The target is a deoxynucleoside kinase, or possibly one domain of it, from an uncultured Duncaniella species.

Target sequence: MAEYIIIEGPDGAGKSTLVKSILESHPGTVYGHFGKPESDEEAFGYWEKYAAFIKEHQDAKLVVLDRSWYSDMVYGPVMRGRIEMTDDHMEMLELLVKACGGGIIIYLTAKPDTLWSRCKHRGESYIDTRTTLVRIREKYEEVMKKPRYLPVIRTDTGVNW

Starting minibinder sequence: MTKAEKIIEELEELEKEAKNPDGKRLFRLFAKIFKEYADKPKDVDEFLRAADNFIELFKDYAR

Backbone model:
Amino acid sequence: MAEYIIIEGPDGAGKSTLVKSILESHPGTVYGHFGKPESDEEAFGYWEKYAAFIKEHQDAKLVVLDRSWYSDMVYGPVMRGRIEMTDDHMEMLELLVKACGGGIIIYLTAKPDTLWSRCKHRGESYIDTRTTLVRIREKYEEVMKKPRYLPVIRTDTGVNW
Amino acid sequence: MTKAEKIIEELEELEKEAKNPDGKRLFRLFAKIFKEYADKPKDVDEFLRAADNFIELFKDYAR
Repeated sequence: MAEYIIIEGPDGAGKSTLVKSILESHPGTVYGHFGKPESDEEAFGYWEKYAAFIKEHQDAKLVVLDRSWYSDMVYGPVMRGRIEMTDDHMEMLELLVKACGGGIIIYLTAKPDTLWSRCKHRGESYIDTRTTLVRIREKYEEVMKKPRYLPVIRTDTGVNW
Repeated sequence: MTKAEKIIEELEELEKEAKNPDGKRLFRLFAKIFKEYADKPKDVDEFLRAADNFIELFKDYAR
């Protein structure tokens, strides 16, 4: 049954580095990455994409999610002005993962100035102001307290990672 | 009764029969979420197919 590593965090937190490290260390790992819903119509029932993915890969050994429904719970309200993923959707998807091999959530974060500096160094991103990045970071702190069936490992990547 | 209402009743019955607490919660959540579909016109065939697939895959999880 598939075991999950769900990697979450604001822009600049170090997710790409962690994802790359896991994939290199565990060949054959299934990589999952979901885009954002592009309209209110697509956002309705967006949980179905995650549920279908979990069903499709139920026999995998290891699955790494490079962002997940938790990102939709953060970026939907802050960037798109809509609720794309409810607490009920989150709880149901967590139970589906638990029904497989279970999983963990690795929540990467850092101080706002560290995140902003990393985003500016990398060039243009979806987040175009420091104020918006701070709002995303604050929403992540709120959302990452909600998981019920999967443990959250919070890591400050502002120190040597 | 509509096909959607029939599936929601099936999920509620699976919740009652489940002995595993996580399974009971899962079927209750599915029923609640699928009620949103019954209230909004979306592709009814996609909705019914999704519901059947999840019921079939996960009914043994609750046992």

All structures here are computer models, and every effect on binding is predicted from them rather than measured.

Trial 1 makes the binder mutations L26Q+L57M, and predicted binding is weaker. In the starting design, L26 in helix 2 rests against the target's L95 and L96, while L57 in helix 3 lies against target K55. The variant cannot be placed on the target with confidence, so its contacts are unknown. A polar glutamine facing leucines is a plausible cause, though the methionine may contribute.

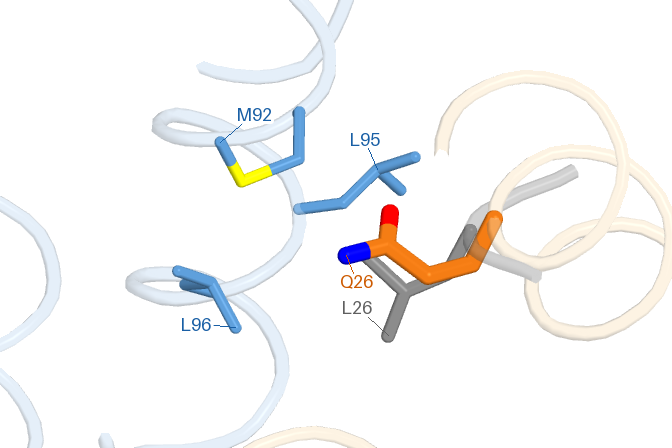
L26Q is shown near target M92, L95 and L96, with the old side chain gray, the new one orange and the target's residues blue. The close-ups each come from a single predicted structure, whose polar contacts are dashed; a bond that most other predictions lack is treated as absent in the text.

Trial 2 applies L26I+F54E to the starting design and is expected to reduce affinity. The binder's I26 still touches target L95 but no longer reaches L96. In helix 3, E54 meets target A51 as the phenylalanine did, but brings a charge to a methyl group that cannot compensate it. The binder's K42 also loses its hydrogen bond to the backbone of target F44.

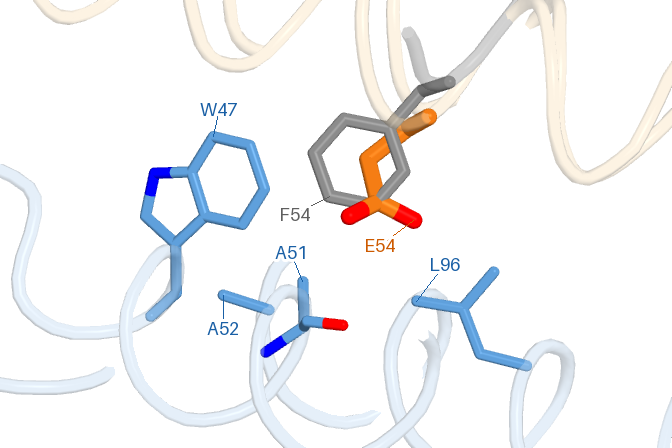
F54E is shown with target W47, A51, A52 and L96.

In trial 3, I33S+F54W leaves predicted binding about the same. The binder's I33, in helix 2, touches target W47, H89 and M92, of which the small serine keeps only W47. Tryptophan at 54 extends beyond target A51 to A52, K55 and L96. The changes may offset each other, or neither may matter much. The starting design is retained.

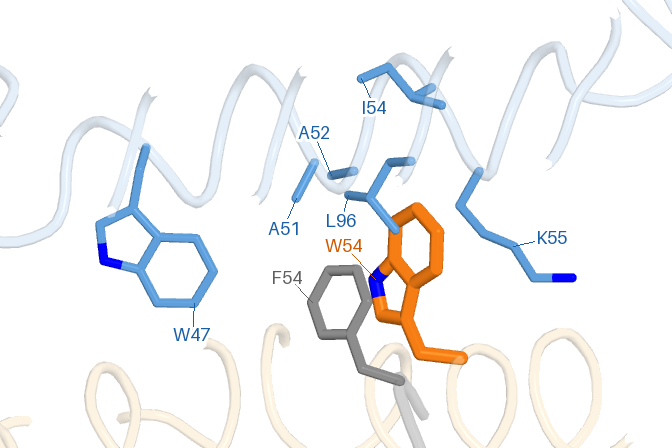
F54W is shown among target W47, A51, A52, I54, K55 and L96.

Trial 4 combines D22S+I33A+F34M+Y61N, for a large predicted loss. The binder's D22 forms a salt bridge with target K98, and Y61 covers target A99, while F34 has no lasting contact. Serine removes the charge, and alanine and asparagine offer less nonpolar surface than the residues they replace. No reliable binding position emerges, and the loss cannot be assigned to any one mutation.

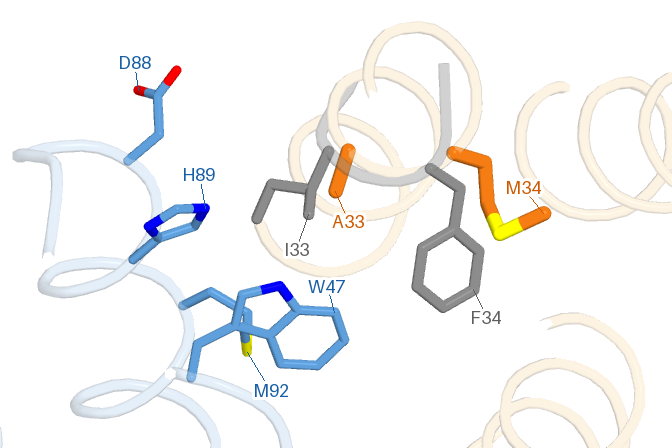
I33A and F34M are shown near target W47, D88, H89 and M92, with the variant laid onto the earlier design's pose.

With L26F+A31L+Y37R+Y61F in trial 5, the modelled interaction gets much stronger. The binder's F26 adds target M92 to the leucine's contacts with L95 and L96, and F61 reaches from target A99 to those same leucines. Phenyl rings suit such a nonpolar patch, which they can shield from water without burying a polar group. At the end of helix 2, R37 gives up the tyrosine's hydrogen bond to target E48 and makes one to the backbone of target F44. L31 makes no steady contact. The credit cannot be divided, and all four mutations are carried forward in the best design so far.

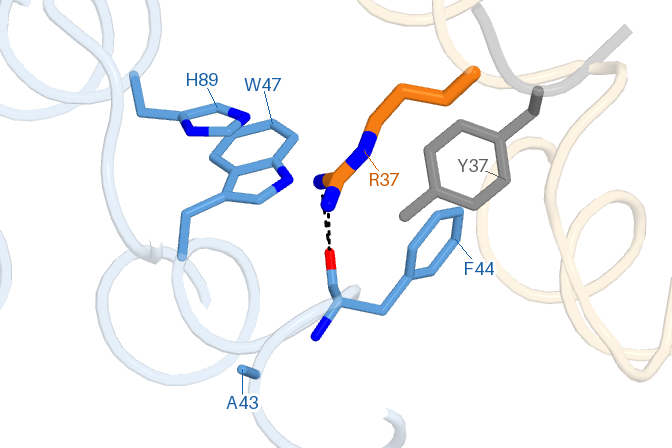
Y37R is shown with target A43, F44, W47 and H89, with the old binder laid onto the new pose.

Trial 6, F26Y+R37E, is expected to reduce affinity sharply. The binder's Y26 keeps the phenylalanine's partners but carries a hydroxyl into nonpolar surroundings. E37 hydrogen bonds to target W47 and H89, yet loses hold of F44 and brings its negative charge close to target E48. Either the hydroxyl or the repulsion could outweigh the new bonds.

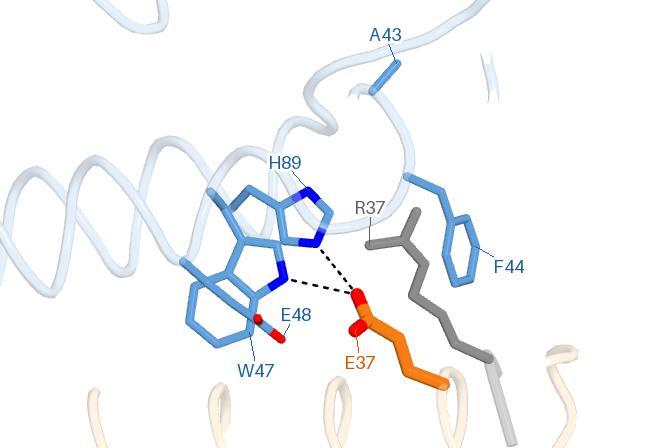
R37E is shown with target A43, F44, W47, E48 and H89.

R25M+R37Q, in trial 7, also gives a large predicted loss. In the binder's helix 2, M25 stays against target L95 but cannot form the arginine's salt bridge with target E91. Q37 still touches target F44, without the backbone hydrogen bond. Both mutations remove positive charge opposite an acidic surface, and this trial alone cannot say which matters more.

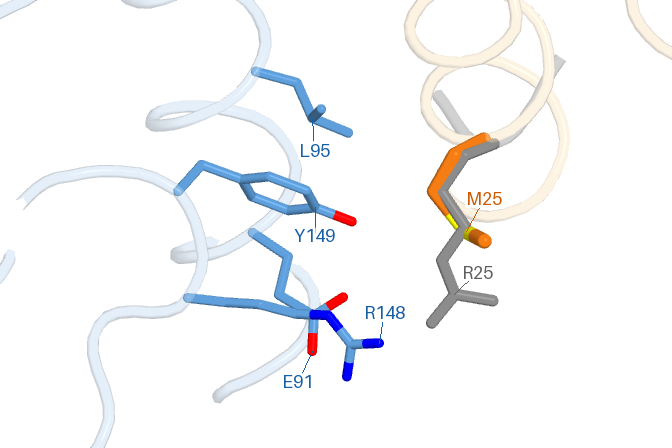
R25M is shown with target E91, L95, R148 and Y149.

Trial 8 introduces R25E+I33T, and predicted binding is stronger. The contacts do not readily explain it. The binder's E25 keeps touching target L95 and removes a positive charge near target R148, but turns the salt bridge with E91 into a like-charge pairing. T33 meets target D88 and H89 just as isoleucine does in the preceding design, and its hydroxyl may suit these polar neighbours. The E91 bridge appears dispensable, making R37Q the likelier cause of the loss in trial 7. Both mutations join the best design so far.

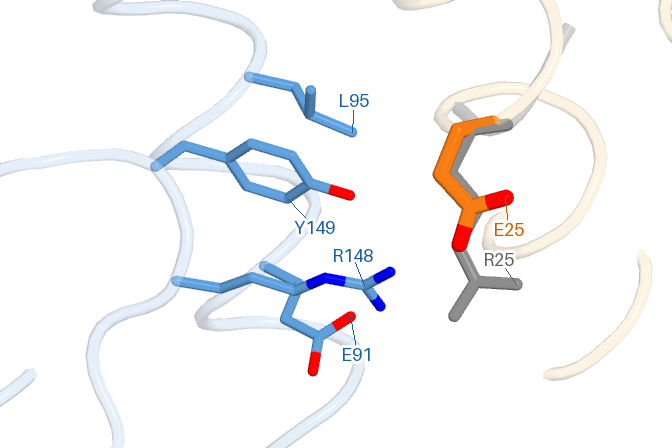
R25E is shown with target E91, L95, R148 and Y149.

The modelled interaction gets weaker in trial 9, with L29I+E36N. The binder's L29, midway along helix 2, fits against target D88, E91 and M92. Isoleucine, which branches closer to the backbone, misses E91, and the binder's T33 loses touch with target H89. N36 removes a negative charge near target D88, which ought to help, so poorer packing is the more likely explanation.

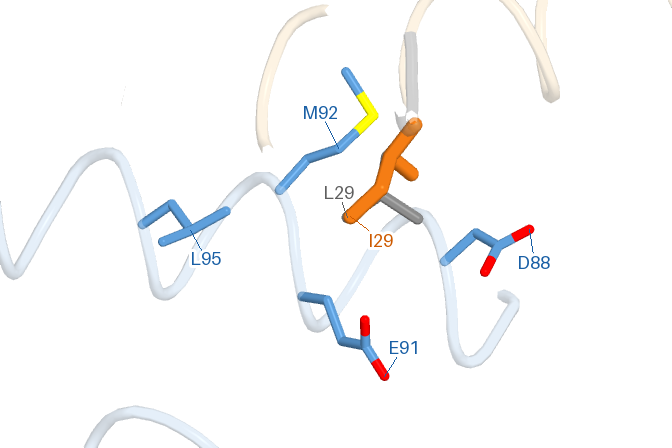
L29I is shown with target D88, E91, M92 and L95.

Trial 10 tests L29E+F54Q, and predicted binding is much weaker. The binder adopts a different position, in which E29 abandons the leucine's partners for a salt bridge with target K98. Q54 leaves target E48 and A51 for M92 and L96, while still touching W47. In the former position, a glutamate at 29 would face the target's acidic D88 and E91, which may drive the rearrangement.

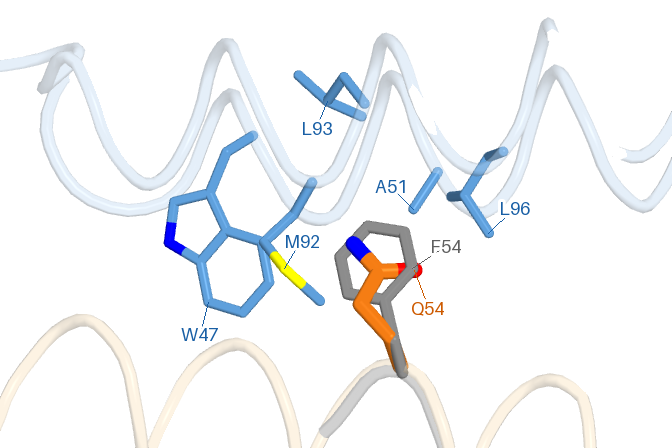
F54Q is shown with target W47, A51, M92, L93 and L96, with the old binder laid onto the new pose.

Trial 11, T33I+F61W, brings a large predicted loss. The binder's I33 adds a contact with target M92. W61 leaves target L95, keeps L96 and A99, and spreads to the target's I54, K55, Q58 and C100, hydrogen bonding to Q58. Meanwhile the binder's F47 loses target F44. The bulkier ring may disturb the overall fit despite its wider reach, although the contacts do not settle the cause.

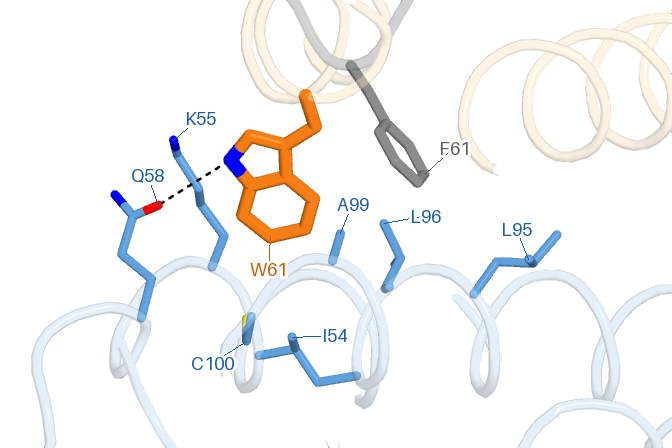
F61W is shown with target I54, K55, Q58, L95, L96, A99 and C100.

In trial 12, A50R+N53D is expected to enhance affinity. The binder's A50, in helix 3, only grazes target E48, whereas the long arginine lies against it and forms a salt bridge. Position 53 has no steady target contact before or after. The new charge pair is therefore the probable source of the gain, though it is not tested alone. The best design so far now includes both mutations.

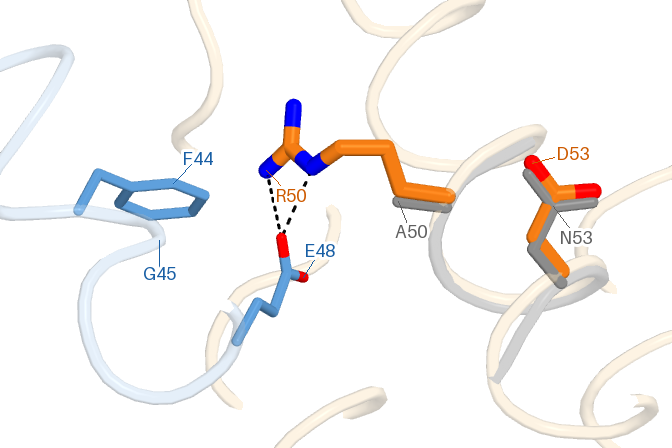
A50R and N53D are shown with target F44, G45 and E48.

For D22L+F26H in trial 13, the modelled interaction gets far weaker. Leucine cannot maintain the salt bridge from the binder's position 22 to target K98, and histidine is a smaller, more polar ring than the F26 that covers target M92 and L96. The variant's placement is too uncertain to read contacts from, so both explanations remain tentative.

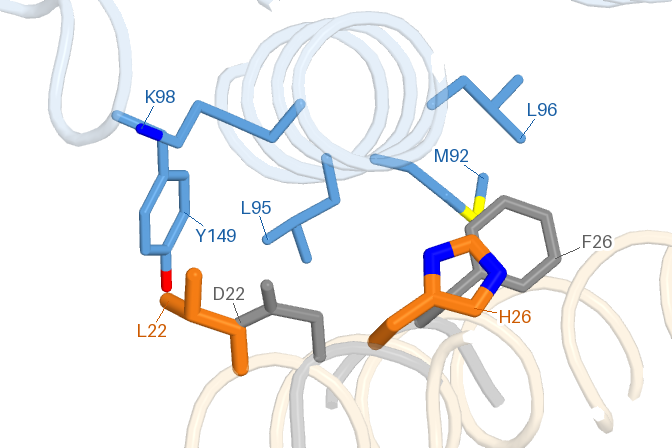
F26H and D22L are shown with target M92, L95, L96, K98 and Y149.

Trial 14 pairs T33I+R50L and is expected to reduce affinity greatly. The binder's I33 adds target W47 and M92 to the threonine's partners. L50 touches target E48 and A52 but has no charge to offer. The binder shifts, and its R37 takes over the salt bridge with E48 while losing target H89 and the backbone bond to F44. This suggests that R50 helps hold the binder in register.

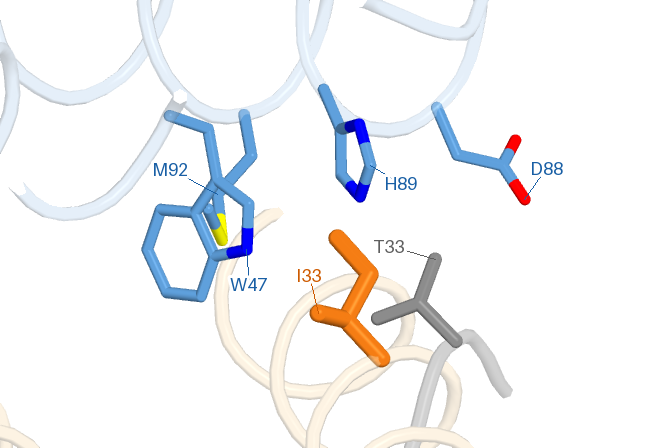
T33I is shown with target W47, D88, H89 and M92.

Trial 15 makes R50L+F54L, and the result is a predicted loss. The binder's L50 lies against target E48, A51 and A52, and L54 exchanges target E48 for W47 and L96 while keeping A51. The binder again shifts, and its K32 and T33 lose their packing against target D88. Added nonpolar contact seems not to replace the salt bridge at position 50.

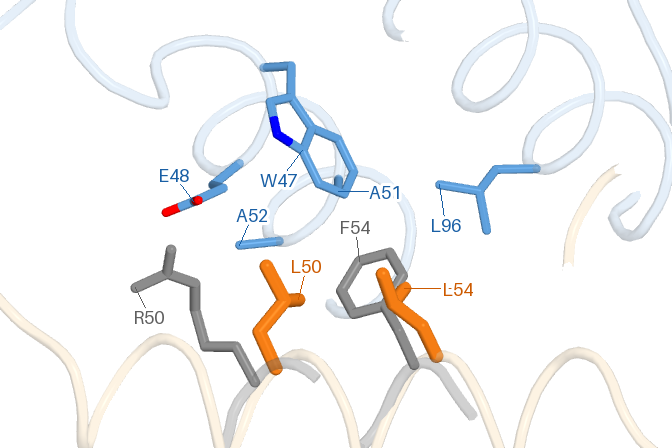
F54L and R50L are shown with target W47, E48, A51, A52 and L96, with the old binder laid onto the new pose.

Predicted binding is much weaker with F26Y+T33I in trial 16. The binder's Y26 adds target L95 and I33 adds target W47 and M92, but R37 loses H89 and its bond to the F44 backbone. Both variants with tyrosine at 26 fare badly, consistent with a cost for burying its hydroxyl, although each carries another mutation.

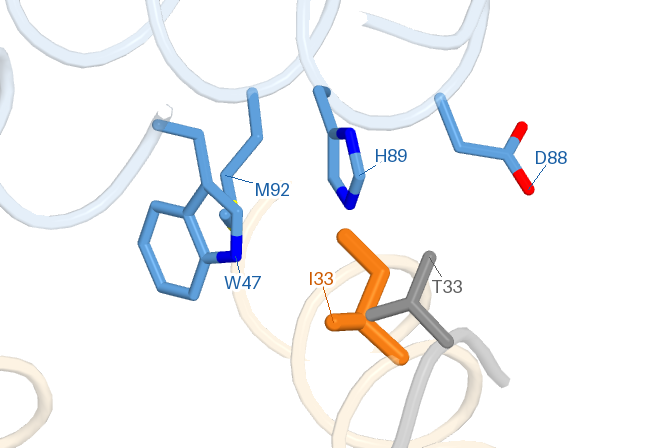
T33I is shown among target W47, D88, H89 and M92.

Trial 17, T33I+F54L, produces no clear change in predicted affinity. The binder's I33 again reaches target W47 and M92, while L54 keeps target E48 and trades A51 for W47. The binder's R37 loses target H89 but retains its backbone bond. Since isoleucine at 33 is tolerated here, the large losses in trials 11, 14 and 16 probably owe more to the accompanying mutations.

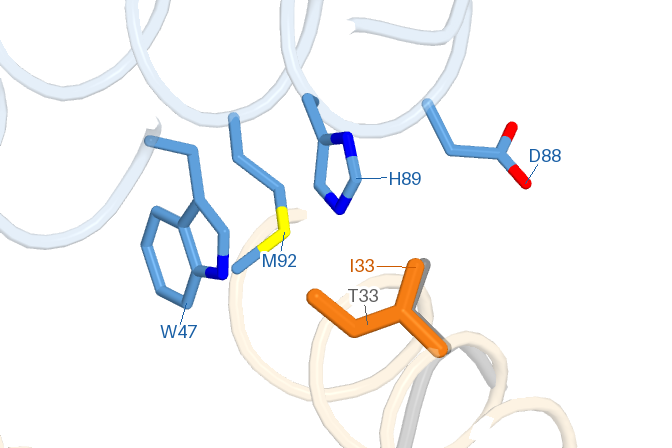
T33I is shown beside target W47, D88, H89 and M92.

In trial 18, K16N+F54L leaves the modelled interaction about as strong as that of the best design so far. Neither residue at position 16, in the binder's helix 1, makes steady contact, and L54 again lies against target W47 and E48. Leucine thus seems an adequate substitute for the ring, which points to R50L as the source of the loss in trial 15.

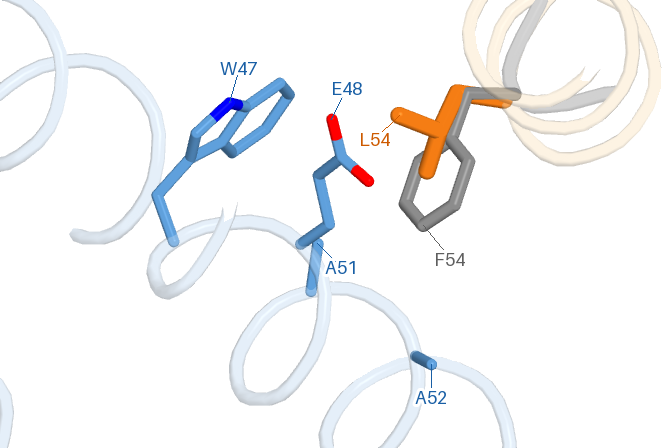
F54L is shown with target W47, E48, A51 and A52.

Trial 19 combines D22E+T33V+R50H+F54Y, giving a large predicted loss. The binder's E22 preserves the bridge to target K98 and also reaches Y149. V33 exchanges target D88 for W47 and M92, and Y54 exchanges target E48 for W47. H50 has no lasting contact, the binder shifts, and R37 loses its bond to the target's F44 backbone. Every replacement of R50 is accompanied by a shift, which implicates the missing salt bridge without clearing the other mutations.

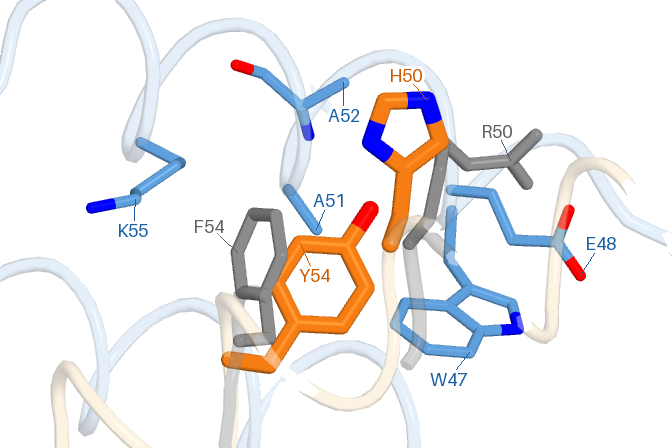
F54Y and R50H are shown with target W47, E48, A51, A52 and K55, with the old binder laid onto the new pose.

The best design overall is that of trial 12, which carries R25E+L26F+A31L+I33T+Y37R+A50R+N53D+Y61F. Its interface is modelled with confidence, and its predicted binding is much stronger than that of the starting design.

Final minibinder sequence: MTKAEKIIEELEELEKEAKNPDGKEFFRLFLKTFKERADKPKDVDEFLRRADDFIELFKDFAR

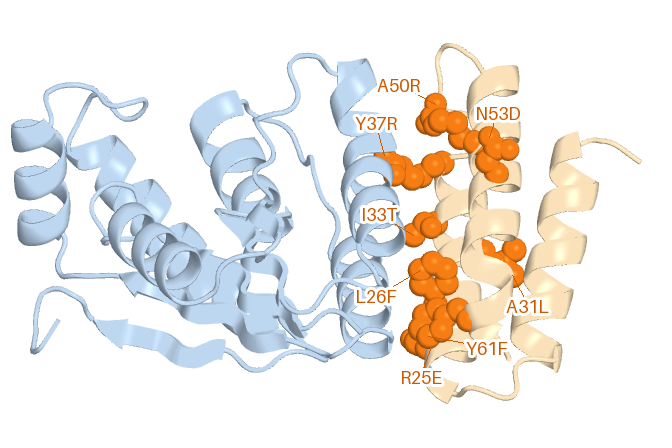
The whole final complex is shown with the target pale blue, the binder pale orange and the side chains that differ from the start as orange spheres.

Against this target, the predictions favor a binder that covers the nonpolar patch of M92, L95, L96 and A99. Phenylalanines at binder positions 26 and 61 and leucine at 29 do this, supported by F30 and F58. Around the patch, the favored binder has arginine at 50 to pair with target E48 and arginine at 37 to bond with the target's F44 backbone and H89. It also keeps D22 opposite target K98 and K32 opposite target D88, though the value of these bridges is not isolated.

Other binder positions appear more forgiving. Position 33 accepts threonine or isoleucine, position 54 accepts phenylalanine or leucine, and position 25 needs no positive charge. The predictions argue against polar groups at 26, isoleucine or an acid at 29, glutamate or glutamine at 54, tryptophan at 61, and replacing either R37 or R50. These lessons are inferred from combined mutations, but together they favor a well-fitted nonpolar core, held in place by polar partners at its edges, over simply touching more of the target.